Substitutions in a minibinder against a Wzt C-terminal domain-containing protein

A tryptophan set in a loop, with the starting binder's helix lying against it, was the most distinctive residue of this site. The rest was a face of beta strands bordered by further loops. The target was a Wzt C-terminal domain-containing protein from Flavobacteriaceae, and the sequence used may be a single domain of it.

Target sequence: MTNTLNIKKADNQLILIAYQWSKSYEICNVKYAGDIDLKIDIKEGEYTGPVKVKGTVPSNPQTVNLPKGDYTLVYVGLNWGGPYNFEFEFNKKKYELLNDPNKPLVGAIWSLGNDSISFNVIKETSTVV

Starting minibinder, 63 residues: GRRYKFKQNDLTLYVVLTKDGEIYLQIKHKNMKGPFEIEITKEQALKLLESNDVEEEEEEEEQ

Predicted structure:
Amino acid sequence: MTNTLNIKKADNQLILIAYQWSKSYEICNVKYAGDIDLKIDIKEGEYTGPVKVKGTVPSNPQTVNLPKGDYTLVYVGLNWGGPYNFEFEFNKKKYELLNDPNKPLVGAIWSLGNDSISFNVIKETSTVV
Amino acid sequence: GRRYKFKQNDLTLYVVLTKDGEIYLQIKHKNMKGPFEIEITKEQALKLLESNDVEEEEEEEEQ
């Protein structure tokens, strides 16, 4: 029931957003040139704000709370110049885009395309009313 | 305000310059009802506009 996220590469910038109907919640906004091991657990609760990284990477697992419900995960890899590398795992599934020197892309260079990533945020023992 | 539209990786994106001088990147995936916004710098906005085929138009508002 706990959704897990592990950010491994976010060069130049990786943003993950949980989208629920007309509301969006930023989960993380990570800028890092190199390999990282940023762990984020998504748990039920009042929204606590995103995990932001722009220098120092937290070594301990982080938590982001979301109100209970059904969500779509949207990710955006942004490159502001130079090589790009993105990698994360969400609920044990790996997503990655590694630099292609033949495609020096700038902008919002990585997202889901036509696919979608759905997940639920609920308490472990919640009874549906 | 002014808005510049482009598409990238099945996203619809807008660089939005408000009358108050704020600069936002609006990011809309097709599965989303409305866009997600982040504030960006002028340098980041220029890089997006220079690196993409942008259209300076409102979505069917100005026709």
């Amino acid at each position: 029931m706990t959704n897990t996220l592990n950010i491994k590469k976010a060069d130049n910038q990786l943003i993950l957003i949980a989208y629920q109907w007309s509301k969006s919640y930023e989960i993380c906004n990570v800028k890092y040139a190199g390999d990282i091991d940023l762990k984020i657990d998504i748990k039920e609760g009042e929204y606590t704000g995103p995990v932001k990284v722009k220098g120092t990477v937290p070594s301990n697992p982080q938590t982001v709370n979301l109100p209970k419900g059904d969500y779509t995960l949207v990710y955006v890899g942004l490159n502001w110049g130079g090589p790009y590398n993105f990698e994360f795992e969400f609920n044990k599934k790996k997503y990655e885009l590694l630099n292609d020197p033949n495609k020096p892309l700038v902008g919002a260079i990585w997202s889901l395309g036509n696919d979608s990533i759905s997940f639920n945020v609920i308490k472990e023992t919640s009874t549906v009313v | 305000g002014r808005r510049y539209k482009f598409k990238q990786n099945d996203l619809t994106l807008y660089v939005v310059l408000t009358k108050d001088g704020e600069i936002y990147l609006q990011i809309k995936h097709k599965n989303m009802k409305g866009p997600f916004e982040i504030e960006i710098t002028k340098e980041q906005a220029l890089k997006l506009l220079e690196s993409n085929d942008v259209e300076e138009e409102e979505e069917e508002e100005e026709q």

All structures and binding outcomes here were computed, and none was measured. Each mutant was made from the current lead, the best design up to that point, and compared with it.

The Q44V mutant was predicted to perform worse against the target than the starting design, which remained the lead. Gln44, in the binder's helix, had rested against target Trp80. A shorter, branched valine may have suited the helix or the tryptophan less well, but the mutant could not be placed reliably on the target, so its contacts offered no explanation.

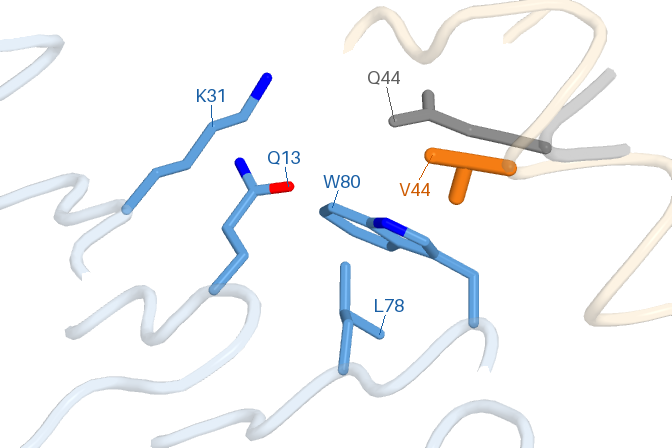
Q44V near target Gln13, Lys31, Leu78 and Trp80, with the old side chain in gray, the new one in orange and target residues in blue. In every panel, a dashed line is a polar contact in that particular model; the text counts only contacts that most of the models share.

Carrying L13F/T18R, the binder was predicted to bind better, and it became the current lead. In the binder's second strand, Leu13 had touched only target Ala108, whereas Phe13 also reached Val76. Position 18 made no consistent contact before or after. The pose shifted: binder Phe6 met target Ala108, and binder Gln8 and Asn9 hydrogen bonded to target Ser111 while giving up some contacts along Val106 to Ala108. The larger ring probably filled a hydrophobic space, although neither substitution was tested alone.

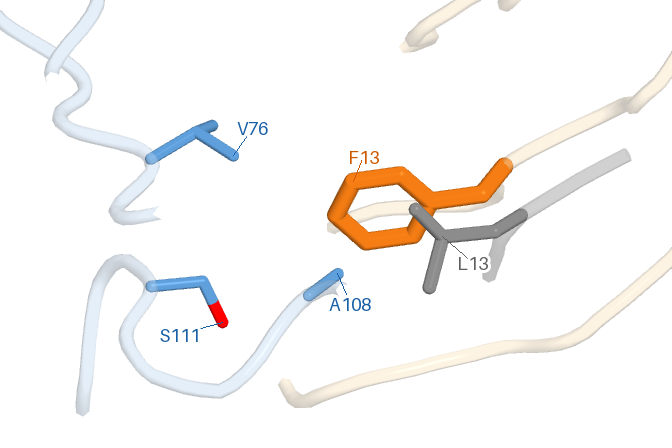
L13F with target Val76, Ala108 and Ser111.

Q8H/F36H was predicted to enhance affinity over the current lead, and both substitutions were carried forward. In the binder's first strand, His8 kept the glutamine's contacts with target Ser111 and the Ala108 side chain, added packing against Ile109 and Trp110, and bonded to the backbone of Ile109 instead of Ala108. Its own backbone also bonded to Ser111. In the fourth strand, Phe36 had lain against target Ile15, Ile17 and Glu26. His36 left Ile15 but hydrogen bonded to Ser24 and Glu26. Binder Ile27 also gained target Ile17, and binder His29 bonded to target Tyr19. Histidine offers a flat ring with polar nitrogens, which plausibly suited both partly polar patches, though the credit could not be divided.

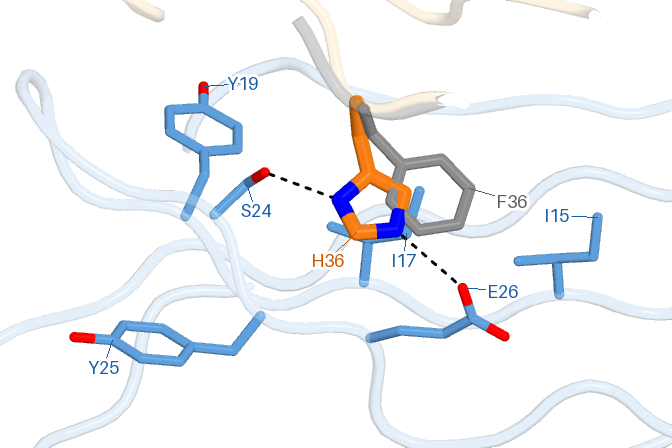
F36H with target Ile15, Ile17, Ser24 and Glu26.

With N52H, modelled target engagement improved, and this mutant became the current lead. Asn52, in the loop after the binder's helix, had made no lasting contact. His52 packed against target Ala108 and hydrogen bonded to its backbone, while binder Leu48 lost contact with that alanine. The histidine's extra reach probably allowed a bond that asparagine could not hold.

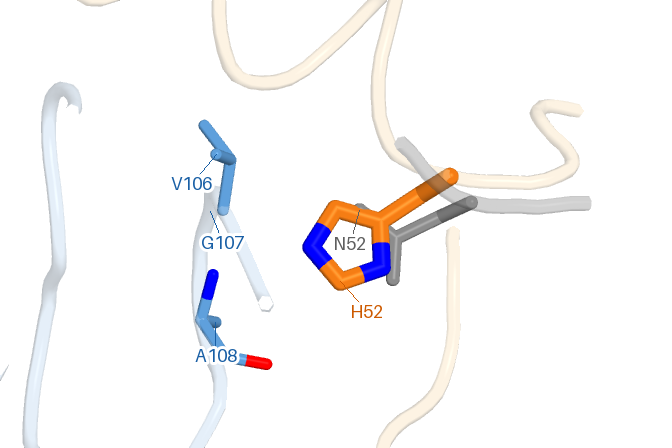
N52H beside target Val106, Gly107 and Ala108.

The D10N/N31D mutant performed worse than the current lead in the prediction and was dropped. Binder Asp10 had packed against target Gly113 and Asn114 and bonded to the backbone of each, but Asn10 retained only the bond to Gly113. Binder residue 31, in another loop, stayed against target Tyr19. The lost contacts were one possible cause, but the pair alone could not show which substitution mattered.

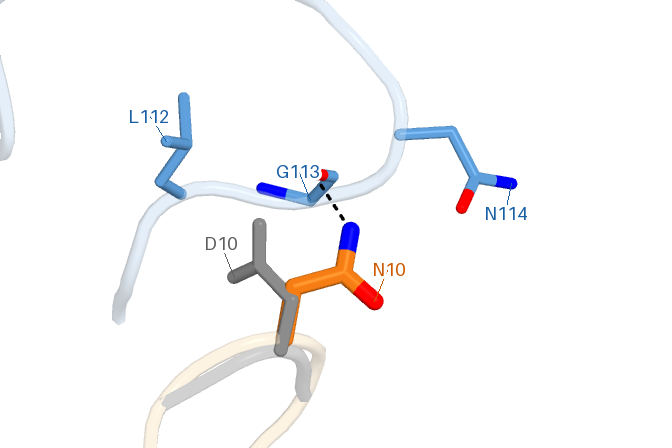
D10N beside target Leu112, Gly113 and Asn114.

Carrying N31D alone, the binder was expected to bind worse than the current lead. Aspartate lay against target Tyr19 just as asparagine had, so the contacts did not explain the loss. A negative charge may have been unwelcome beside the aromatic ring. The result also meant that the preceding loss could not be pinned on D10N.

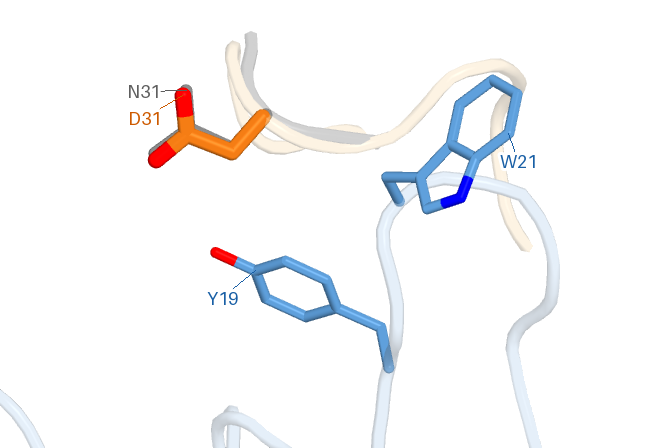
N31D with target Tyr19 and Trp21.

M32V/L48S was predicted to reduce affinity sharply relative to the current lead. In the binder's loop, Val32 kept the methionine's contact with target Tyr19 and added Trp21, Ser22 and Lys23. Nearby bonds were rearranged: new ones formed, but binder His29 lost its bond to target Tyr19, and binder Lys33 its backbone pairing with target Trp21. In the helix, Ser48 only grazed target Trp80 and Gly107, where leucine had packed. Either the lost hydrophobic bulk or the disturbed loop could have been responsible.

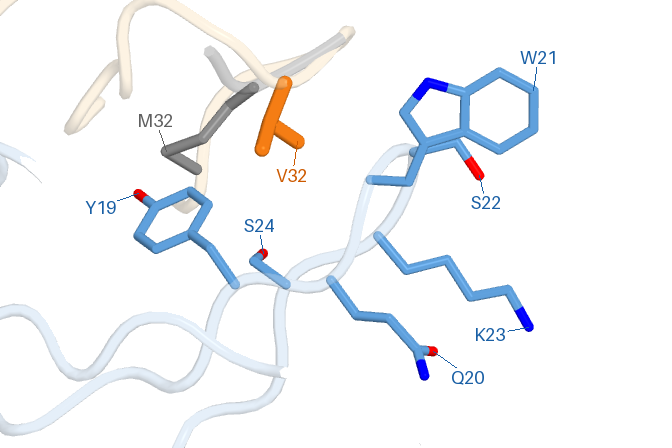
M32V along target residues Tyr19 to Ser24.

Computed engagement fell far below that of the current lead with F6M/H52V. Binder Phe6 and His52 had both lain against target Ala108, with the histidine also bonding to its backbone. Neither replacement held any regular contact with the target, which suggested that rings were useful around this small residue, at one position or both.

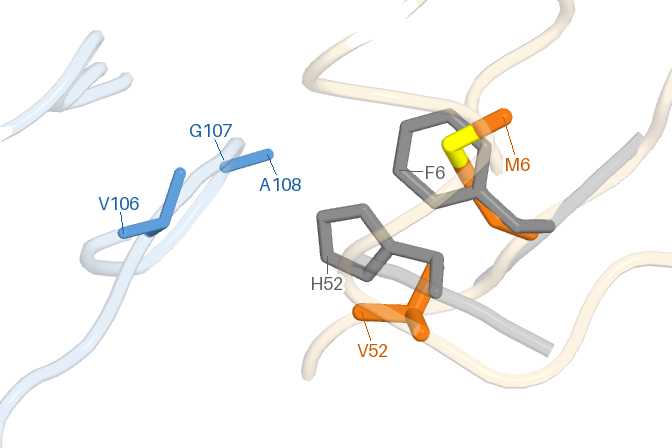
F6M/H52V with target Val106, Gly107 and Ala108.

Against the target, the H36F/E57V mutant was predicted to perform worse than the current lead. The restored phenylalanine still covered target Ile17 and Glu26, but lost the hydrogen bonds to Ser24 and Glu26 and the packing against Ser24 and Tyr25. Binder position 57, in the fifth strand, had no stable contact in either form. The missing polar bonds were the likelier cause, though an effect of Val57 on the fold could not be excluded.

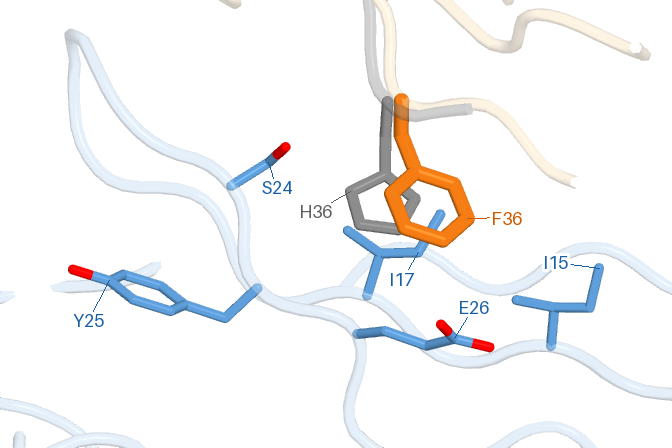
H36F with target Ile17, Ser24, Tyr25 and Glu26.

With L11K/L25M, the modelled binder bound far worse than the current lead. Binder Leu11, in the second strand, had sat against target Val74, Ser111 and Gly113. Lys11 left Gly113 and bonded to the backbone of target Leu112, while neighbouring binder His8 and Asp10 lost contacts. Binder Met25 touched target Leu78 as leucine had. Placing a charge on a largely nonpolar patch may have cost more than the new bond returned, although L11K was not isolated.

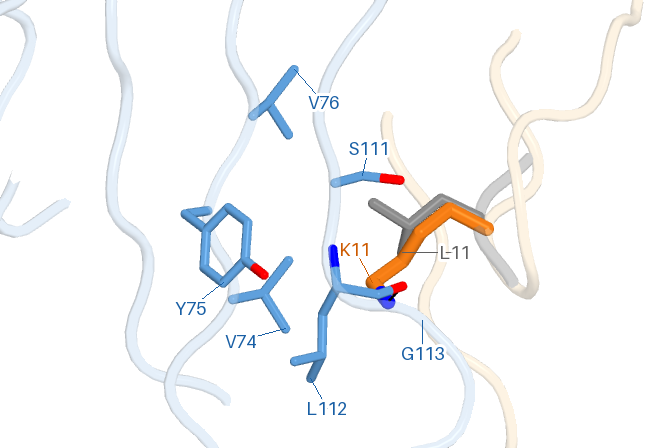
L11K with target Val74, Ser111, Leu112 and Gly113.

D10G/N31T was predicted to lower affinity compared with the current lead. Gly10 lost the aspartate's hold on target Gly113 and Asn114 and merely brushed Leu112. Thr31 left target Tyr19 for faint contact with Trp21 and Thr72, and binder His29 lost its bond to Tyr19. Both binder loops appeared to loosen, and either could have accounted for the result.

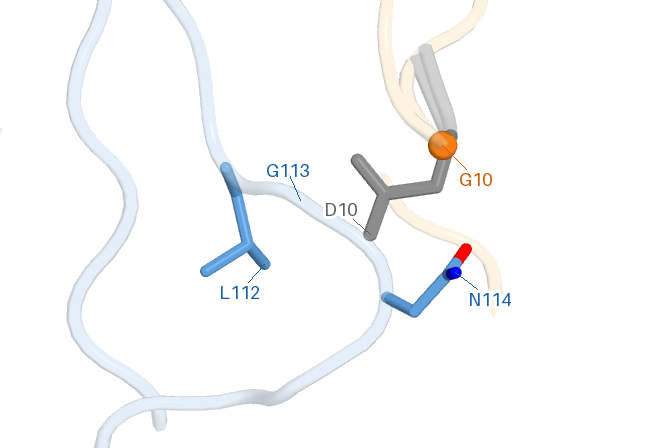
D10G beside target Leu112, Gly113 and Asn114.

The predicted effect of F6M/H29R was weaker engagement than the current lead's. Met6 again lost the phenylalanine's contact with target Ala108. In the binder's loop, Arg29 kept a hydrogen bond to target Tyr19 and added one to the Asp115 backbone, but gave up the histidine's packing against Tyr19, Gly113 and Asn114. The added bond apparently did not make up for what was lost.

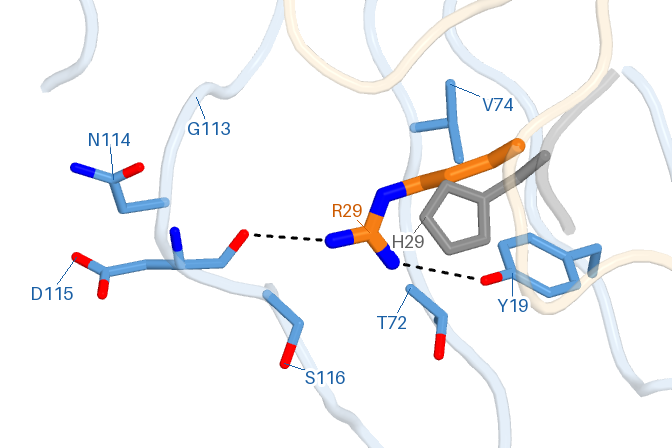
H29R with target Tyr19, Gly113, Asn114 and Asp115.

The F6N/F13V mutant was computed to perform far worse than the current lead. Asn6 scarcely reached target Ala108, and Val13 kept Ala108 but lost Val76. Binder Leu11 picked up both of those target residues, while binder His8 lost its contacts with target Trp110 and Ser111. Removing both phenylalanines probably hollowed out a hydrophobic cluster that also positioned the first strand.

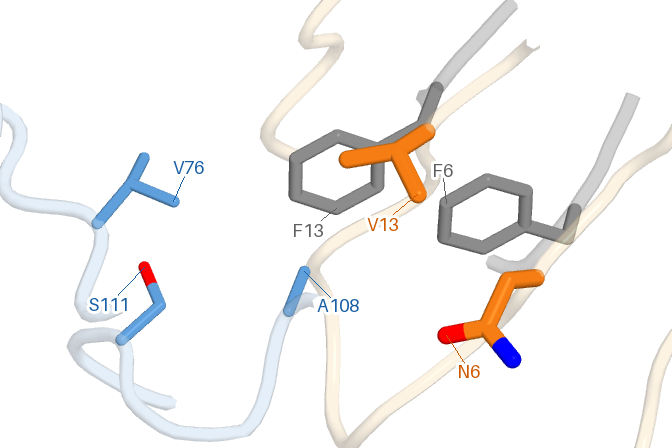
F6N/F13V with target Val76, Ala108 and Ser111.

Carrying N31D/K33L, the binder was predicted to bind less well than the current lead. Leu33 preserved the loop's backbone pairing with target Trp21 and its contact with Ser22, but no longer lay against the tryptophan as lysine had. Asp31 stayed on target Tyr19, and binder His8 and Asp10 lost some contacts. Since N31D had been unfavorable alone, the contribution of K33L remained unclear.

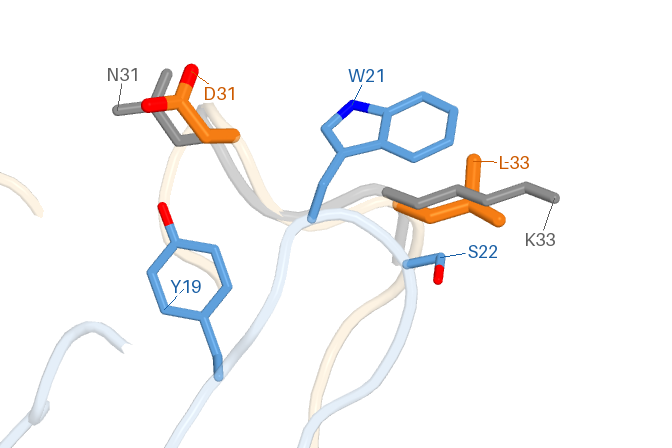
N31D/K33L with target Tyr19, Trp21 and Ser22.

N9H/D10K was expected to reduce affinity relative to the current lead. His9 kept the asparagine's bond to the backbone of target Ser111 and added contact with Gly113. Lys10 touched only target Asn114 and made none of the aspartate's backbone bonds. A carboxylate can accept hydrogen bonds from backbone amides and a lysine side chain cannot, which may have explained the loss, though His9 could also have contributed.

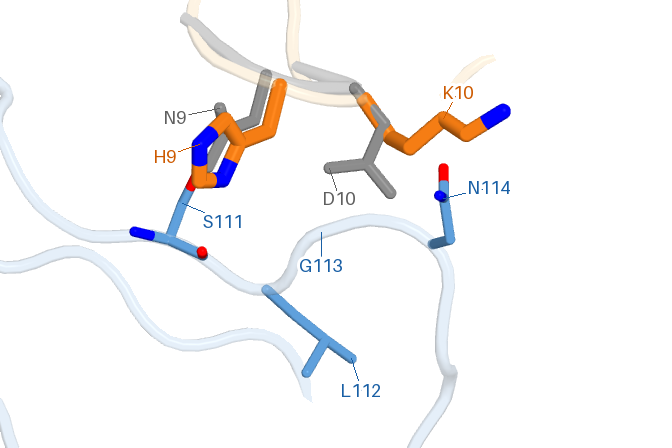
N9H/D10K along target residues Ser111 to Asn114.

With H52W, predicted engagement was greatly reduced from that of the current lead. Trp52 still touched target Ala108 but lacked the histidine's backbone bond, and binder Phe6 and His8 both lost their packing on that alanine. The bulky indole seemed to crowd out its neighbours, suggesting that size and hydrogen bonding mattered here more than having a ring.

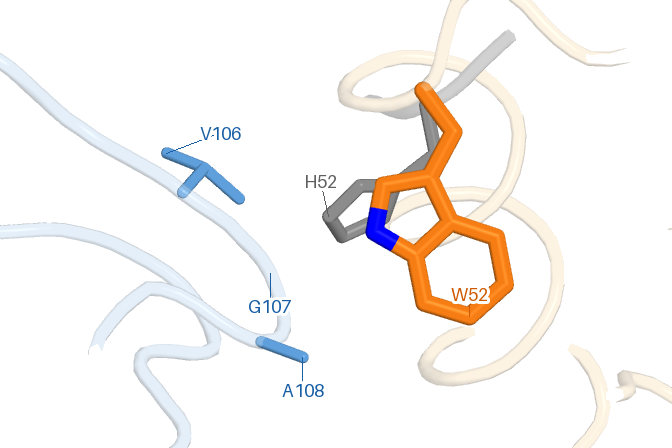
H52W beside target Val106, Gly107 and Ala108.

The best design overall was Q8H/L13F/T18R/F36H/N52H. It was predicted to bind far better than the starting design, and its interface was modelled with confidence.

Final sequence: GRRYKFKHNDLTFYVVLRKDGEIYLQIKHKNMKGPHEIEITKEQALKLLESHDVEEEEEEEEQ

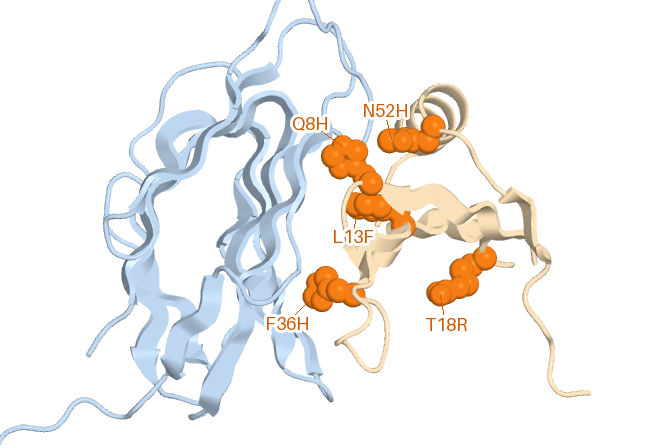
The whole final complex, with the target in pale blue, the binder in pale orange and side chains that differ from the start as orange spheres.

Taken together, the predictions favored a binder that surrounded target Ala108 with closely fitted rings: phenylalanine at binder positions 6 and 13, the latter also reaching target Val76, and histidine at 8 and 52 to bond with the target backbone. Of the retained substitutions, only N52H was isolated. Histidine also appeared suited to position 36, facing target Ser24 and Glu26, and to 29, facing target Tyr19. Around these, the favored binder kept leucine at 11 against target Val74, Leu48 and Gln44 against target Trp80, aspartate at 10 for the target's Gly113 and Asn114 backbone, and a neutral asparagine at 31.

The predictions argued most directly against tryptophan at binder position 52, aspartate at 31 and valine at 44. With less certainty, because the substitutions came in pairs, they also disfavored lysine at 10 or 11, serine at 48, and removing the rings at 6, 13, 29 or 52.